A nanobody against a DOMON-like domain-containing protein

Our target is a DOMON-like domain-containing protein from unclassified Gammaproteobacteria, with this sequence: MSLPAATTLLCSYSLHGEVGRVLLSGPGDGHRADGLWRHTCFEAFIAAPGVPGYFEFNFSPTLAWAAYQFTDYRDGMAPASLTRAPGLQVRRSSEQLELTATVHLGGLTGLSEAPALRLALAAAIEDDRGRLSYWALEHPPGRPDFHHPESFTMELRRT

Here is the starting nanobody, numbered sequentially along its chain: QVQLQESGGGLVQAGGSLRLSCTTSGLTSYRSSVSWFRQAPGEEREFVGAIDVYFGTPDYADSVKGRFTISRDNAKNTFYLQMNSLKTEDTAVYYCAAVDFGFGRFEDEYDYWGQGTQVTVSS

A model of the two together, with the target as the first chain:
């Protein structure tokens, strides 16, 4: 059994380097939007062990966001029904971009009651030439595949 | 296996219109993209435009913006390049390309390529 505060996941992303060469375009009013991964966006994939399916969250530095649920690996994708929008905060300097996302797990089928969660964190980074690169905490060998089960390399346990 | 086939090329007068088609199979990801590139004789392959397969939001090169439109059919298997107000400078071999995960304006971002279809714009 968890308290309301225990149903909140905090995802923090930090990008270091030539941040001035990263495009940060798009709507900045905190609304839900699709296709954010076509531009710079930070991503969280969240699953519970033993439960089929997972959720994908996309967080834009412009404060737009998206949430999707999948019934299996890359299958059954639909917009996720959320009881509360994620909270986003962005802080930037010439050499660092930080994004913090507060994800409310209540109402997310299979996640709100799970004793543990498995996570994959990733980012799509668009440079000032329009070239996208994809970054992950860990992924299988070869081209990154953030939906692959082996990419869910982090585990959070409820206490 | 991803497969692509272009059709619809031909000869057209300047100021005219032409529609190219790209039929795809084997793309599995909702983050798949289809793109059009073109190559005139003696030149490098040039980005024309791209569309993400699932949401259908296009992106265009500046040289064709406002004249060319990318769309898709309801089954998301066929992608169209509608070319209007054609100029002799649009004469090229047009290629359809795809990637199962990604989106972009650079040819090395696409893994699968069609054979090309010739478009010739006469004055």
């Amino acid at each position: 059994m968890s308290l309301p505060a225990a149903t909140t996941l905090l995802c923090s992303y930090s990008l270091h380097g030539e941040v001035g060469r990263v495009l940060l375009s798009g709507p900045g009013d905190g609304h839900r939007a699709d296709g954010l991964w076509r531009h710079t966006c930070f991503e969280a994939f969240i699953a519970a062990p033993g439960v089929p399916g997972y959720f994908e969250f996309n967080f834009s530095p412009t404060l737009a966001w998206a949430a999707y649920q999948f019934t299996d690996y890359r299958d059954g994708m639909a917009p996720a029904s959320l009881t509360r929008a994620p909270g986003l905060q962005v802080r930037r300097s010439s050499e660092q971009l930080e994004l913090t996302a507060t994800v409310h797990l209540g109402g997310l089928t299979g996640l709100s009651e799970a004793p543990a969660l498995r996570l994959a964190l990733a980012a799509a980074i668009e440079d000032d030439r329009g070239r996208l690169s994809y970054w992950a905490l860990e992924h299988p060998p070869g081209r990154p595949d953030f939906h692959h089960p082996e990419s869910f390399t982090m585990e959070l346990r409820r206490t | 296996q991803v497969q692509l086939q272009e059709s619809g090329g031909g000869l057209v007068q300047a100021g005219g219109s032409l529609r190219l088609s790209c039929t795809t199979s084997g793309l599995t990801s909702y983050r798949s993209s289809v793109s059009w590139f073109r190559q005139a004789p003696g030149e490098e392959r040039e980005f024309v435009g791209a569309i993400d397969v699932y949401f259908g939001t296009p992106d265009y090169a500046d040289s064709v913006k406002g004249r060319f439109t990318i769309s898709r059919d309801n089954a998301k298997n066929t992608f169209y390049l509608q070319m209007n107000s054609l100029k002799t400078e649009d004469t090229a071999v047009y290629y359809c390309a795809a990637v199962d995960f990604g989106f972009g304006r650079f040819e090395d971002e696409y893994d699968y390529w069609g054979q090309g279809t010739q478009v010739t714009v006469s004055s």

Every structure and effect I describe comes from a computer prediction, and none has been measured.

We begin with D to Y at position 52, in the binder's CDR2. The aspartate lies against the target's W37 and R38 and forms a salt bridge with R38. Versus the running best, our starting design, this candidate is probably a much weaker binder. The model cannot place it reliably, but I suspect that trading a small acid for a bulky neutral ring costs both charge pairing and fit.

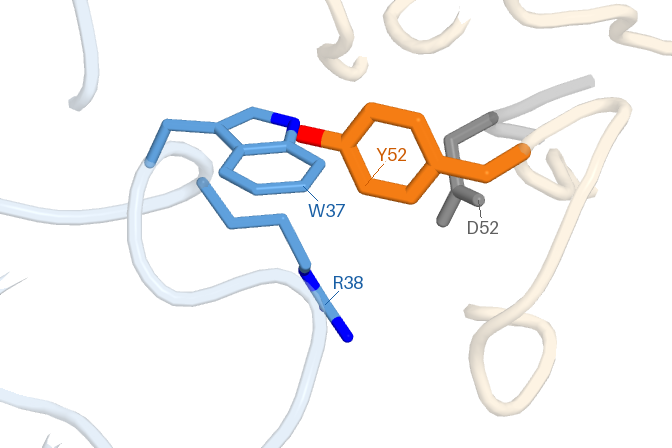
D to Y at binder position 52 beside target W37 and R38, with the old side chain gray, the new one orange and target residues blue. Each close-up shows one of several predicted models, with close polar atoms joined by dashes; the text follows the consensus of the predictions, so the two can differ.

Now take R to I at position 31, in CDR1. This arginine rests on the target's W37 and forms salt bridges with its E43 and E56. Predicted binding suffers badly, and no dependable pose emerges. Isoleucine is short and uncharged, so it presumably leaves those glutamates without a partner.

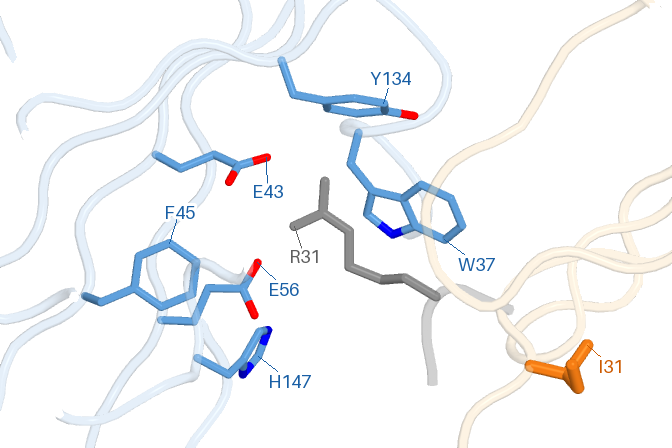
R to I at position 31, laid onto the earlier design's pose, with target W37, E43, E56 and their neighbors.

In CDR3 we try F to Q at position 106, where the ring lies against the target's R129 and R131. I'd call this a loser for predicted binding. The pose is uncertain, though a flat aromatic face may suit those arginines better than a flexible amide.

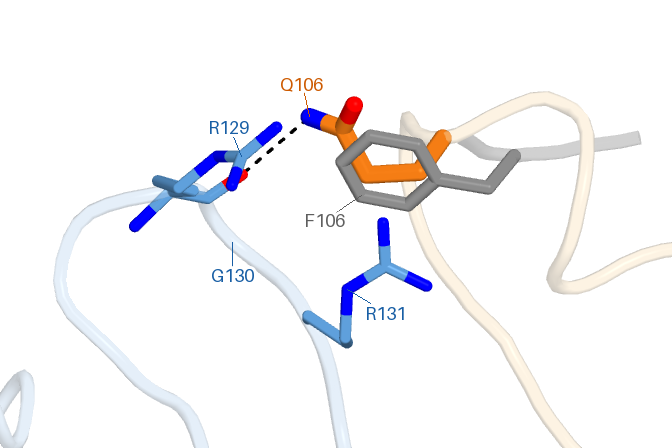
F to Q at position 106, with target R129, G130 and R131.

This candidate combines R to W at position 31 with F to Y at position 103, in CDR3. The arginine pairs with the target's E43 and E56, and the phenylalanine leans on its R38. With these mutations, modelled binding appears greatly diminished. There is no trustworthy pose and I cannot separate the mutations, but losing the arginine's charge again is a likely cause.

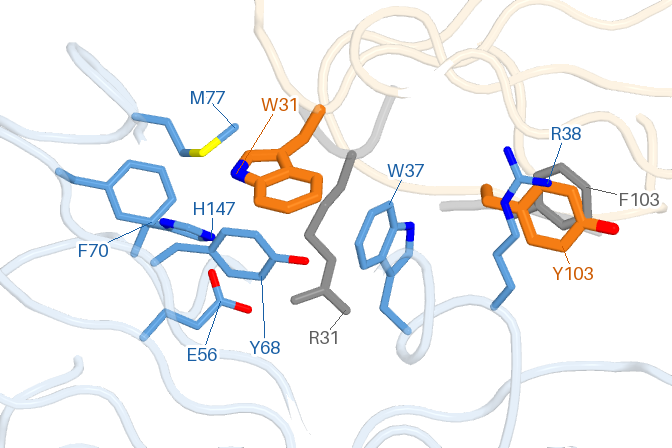
R to W at position 31 and F to Y at position 103, with target residues including W37, R38 and E56.

Next is F to L at position 55, a CDR2 ring that touches the target's D34 and Y68. Under this mutation, the interface is expected to become neither stronger nor weaker, so we keep the phenylalanine. Leucine touches D34 and G35 instead, and the binder's D52 stops packing against R38. A smaller hydrophobic group seems sufficient here.

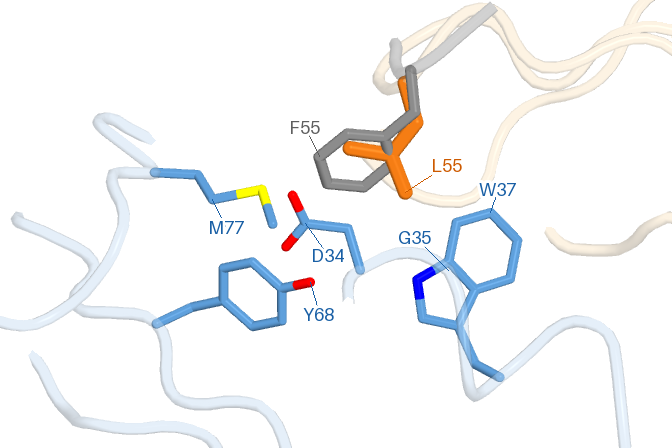
F to L at position 55, with target residues including D34, G35 and Y68.

Within CDR3, we pair F to L at position 101 with F to Y at position 103. F101 sits against the target's Y134 and F146, and F103 against its R38. Versus the running best, this candidate is probably an equally good binder, and we leave it behind. Y103 still meets R38, but L101 only grazes the target around R74 and H147, and the binder's T57 loses its backbone hydrogen bond to R38. The contacts don't explain why these losses cost so little.

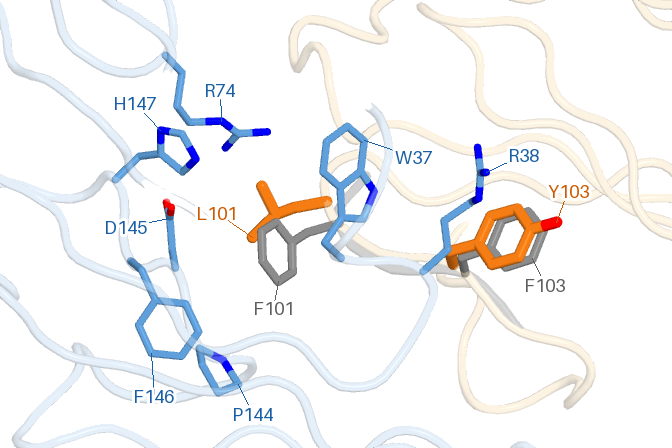
F to L at position 101 and F to Y at position 103, with target residues including R38, R74 and F146.

We return to the arginine between the target's W37, E43 and E56, with R to H at position 31. Computed binding suffers severely, and the model finds no convincing arrangement. Histidine is polar but shorter and mostly neutral, so it probably cannot bridge the glutamates.

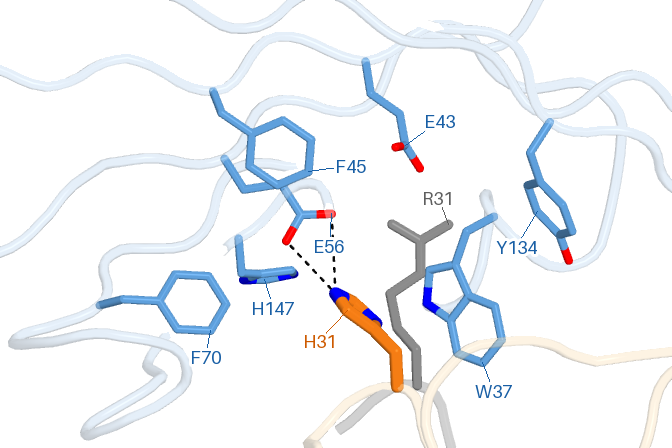
R to H at position 31, with target residues including W37, E43 and E56.

Consider R to Y at position 31 together with D to S at position 100, in CDR3. The arginine forms salt bridges with the target's E43 and E56, and the aspartate with its R74. I'd call the pair a heavy loser for predicted binding. The pose is unresolved, and since replacing R31 alone already hurts so much, we learn little about D100.

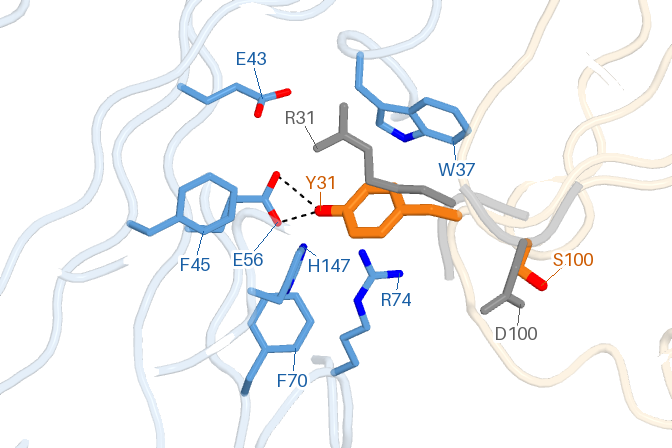
R to Y at position 31 and D to S at position 100, with target residues including E43, E56 and R74.

Back in CDR2, we have Y to K at position 54, where tyrosine rests on the target's M77. In the presence of lysine, modelled binding appears unaffected, and the starting design remains the running best. Lysine also touches M77, which suggests that this contact needs no aromatic ring.

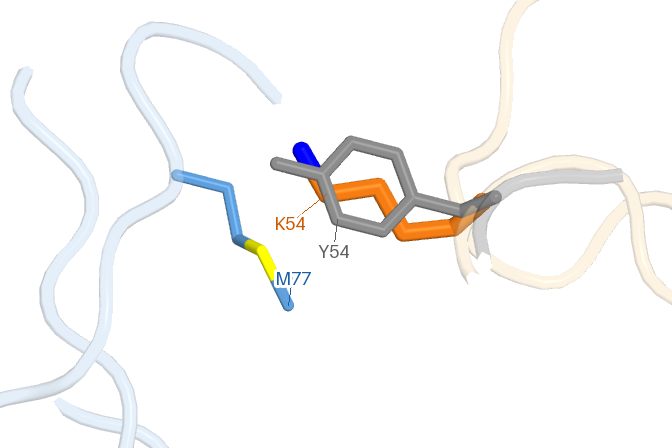
Y to K at position 54, with target M77.

Now we try F to W at position 103, the ring lying on the target's R38. Under this mutation, the interface is predicted to become stronger, and the candidate becomes our running best. Tryptophan keeps R38 and also reaches the target's W37 and L132. Its broader surface likely fills this space better, enough to outweigh losing the backbone hydrogen bond from binder T57 to R38.

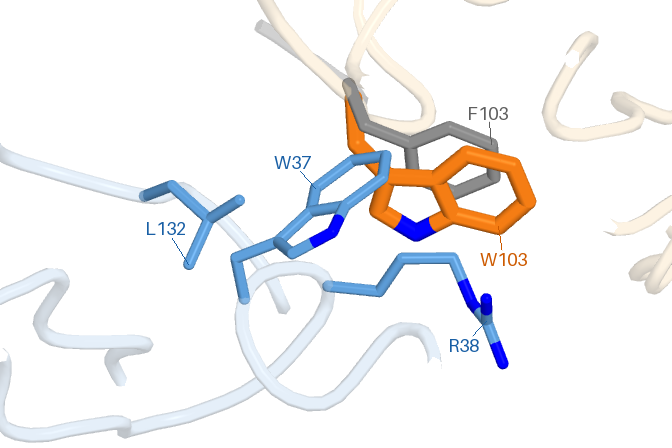
F to W at position 103, with target W37, R38 and L132.

Carrying W103 forward, we add S to M at position 29, in CDR1, and G to P at position 102, in CDR3. The serine has no stable target contact, and the glycine just brushes the target's W37 and Y134. Versus the running best, this candidate is probably a far weaker binder. M29 finds no steady partner, while P102 presses on Y134 and the binder's F55 gains M77. However, binder D52 loses its salt bridge to R38, and W103 loses L132. A rigid proline may distort the loop, though I cannot clear the methionine.

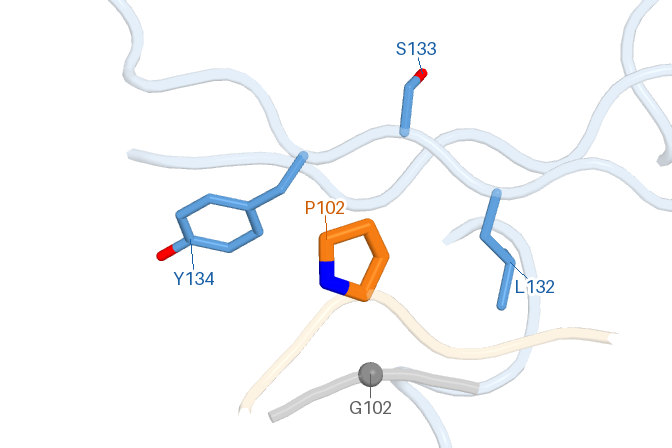
G to P at position 102, with target L132, S133 and Y134.

In CDR2, we combine Y to E at position 54 with P to A at position 58. The tyrosine touches the target's M77, and the proline makes no lasting contact. Predicted binding improves, and both mutations join W103 in the running best. E54 still touches M77, and A58 has no steady contact either. The gains lie elsewhere: binder T57 hydrogen bonds to the target's R38, and binder Y30 and D100 make backbone hydrogen bonds to its R74. Perhaps the loops settle differently, or an acid suits this arginine-rich surface, but neither mutation can take the credit alone.

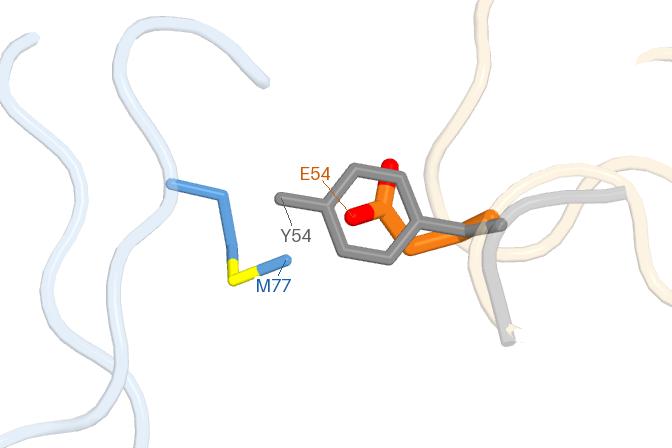
Y to E at position 54, with target M77.

Next comes F to W at position 106, the ring against the target's R129 and R131. I'd call this neutral for predicted binding, so phenylalanine stays. Tryptophan keeps both arginines and adds G130. Taken with the glutamine result, this suggests that an aromatic face matters here and extra size adds little.

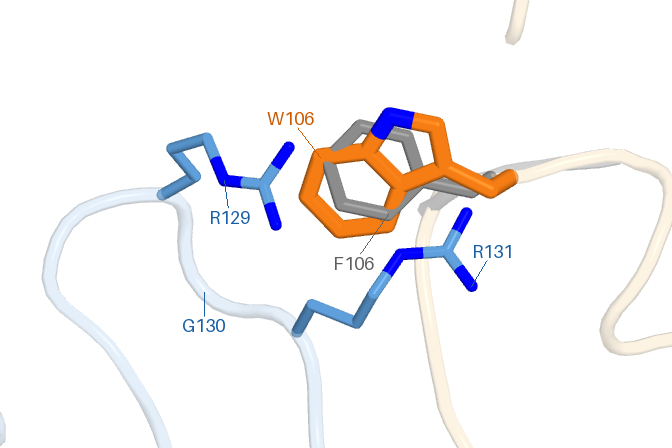
F to W at position 106, with target R129, G130 and R131.

Let's turn to Y to S at position 30, in CDR1. This tyrosine nestles among the target's E56, Y68, F70, M77 and H147, hydrogen bonding to E56 and making a backbone hydrogen bond to R74. In the presence of serine, modelled binding appears sharply diminished. Serine retains only M77. Binder F55 also picks up M77, but T57 and D100 lose their recently gained hydrogen bonds, and F106 leaves the target's R129. Emptying this pocket seems to loosen the wider interface.

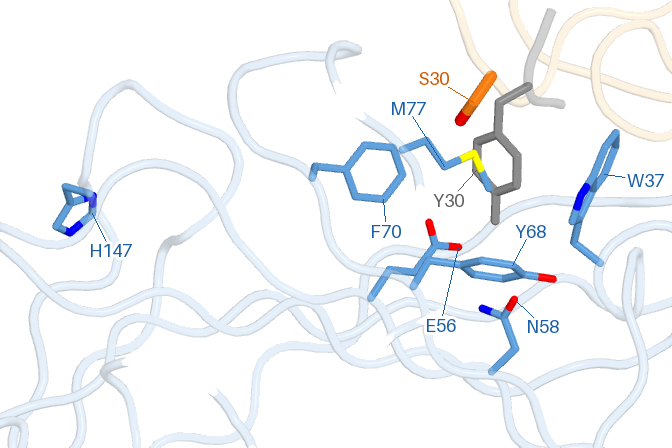
Y to S at position 30, with target residues including E56, Y68, F70, M77 and H147.

We revisit the aspartate paired with the target's R38, using D to A at position 52. Under this mutation, the interface is expected to become much weaker. Alanine touches the target's W37 but gives up R38. Binder T57 loses its hydrogen bond to R38, D100 its salt bridge to R74, and Y30 its contact with Y68. Since small and large neutral replacements both fare badly, the charge is probably what counts.

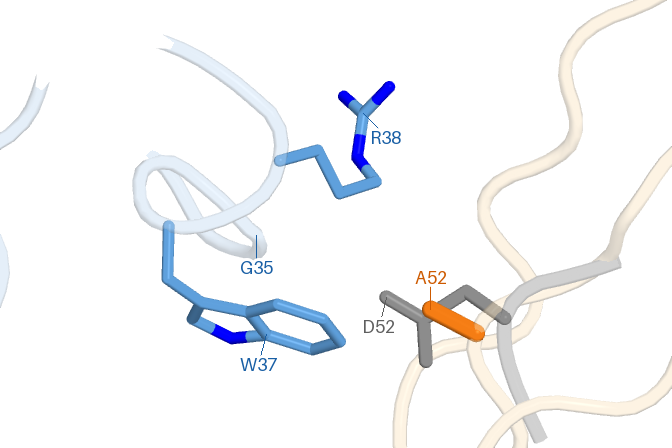
D to A at position 52, with target G35, W37 and R38.

Here we pair S to V at position 32, in CDR1, with D to Q at position 108, in CDR3. The serine skims the target's R74, and the aspartate forms a salt bridge with its R131. Versus the running best, this candidate is probably much the weaker binder. V32 has no steady contact, and Q108 only grazes R131. Binder Y30 now packs against R74 and hydrogen bonds to H147, but loses Y68, M77 and its backbone bond to R74. Either the missing charge or a disturbed CDR1 could be responsible.

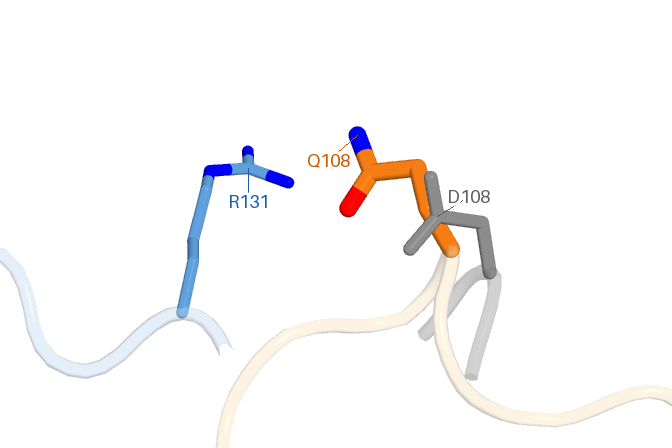
D to Q at position 108, with target R131.

Now take Y to L at position 30 with R to K at position 31. The tyrosine fills the pocket around the target's F70, and the arginine pairs with its E43 and E56. Computed binding suffers greatly, with no reliable pose. Leucine lacks the ring and hydroxyl, and lysine keeps the charge without arginine's broad hydrogen-bonding tip. Either could matter, so we cannot say whether lysine alone would serve.

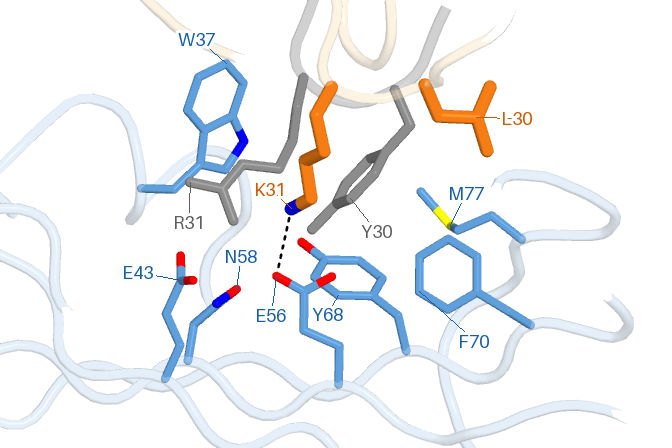
Y to L at position 30 and R to K at position 31, with target residues including E43, E56 and F70.

The best design overall therefore carries E54, A58 and W103. It is predicted to bind far better than the start, with moderate confidence in the modelled interface. Here is its sequence: QVQLQESGGGLVQAGGSLRLSCTTSGLTSYRSSVSWFRQAPGEEREFVGAIDVEFGTADYADSVKGRFTISRDNAKNTFYLQMNSLKTEDTAVYYCAAVDFGWGRFEDEYDYWGQGTQVTVSS

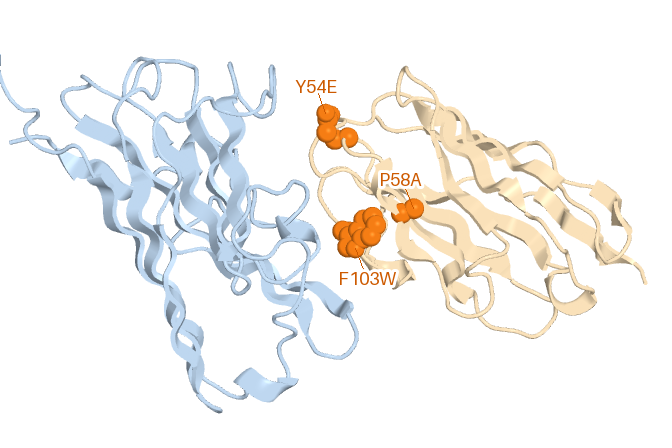
The final complex, with the target pale blue, the binder pale orange and side chains that differ from the start as orange spheres.

So what does this target want? The predictions favor a binder anchored by Y30, in the pocket lined by the target's E56, Y68, F70, M77 and H147, and by R31, paired with its E43 and E56. They favor an acid at binder position 52 facing the target's R38, tryptophan at 103 reaching R38 and L132, and an aromatic ring at 106 against R129 and R131. Binder D100, D108 and D111 pair with the target's R74, R131 and R143 and look worth keeping, although none is tested alone.

Binder positions 54 and 55 appear more forgiving, as does 101 in the one combination tried, and E54 with A58 is favored as a pair. The predictions argue against shrinking Y30, removing the charge at 31 or 52, putting glutamine at 106, and combining M29 with P102 or V32 with Q108.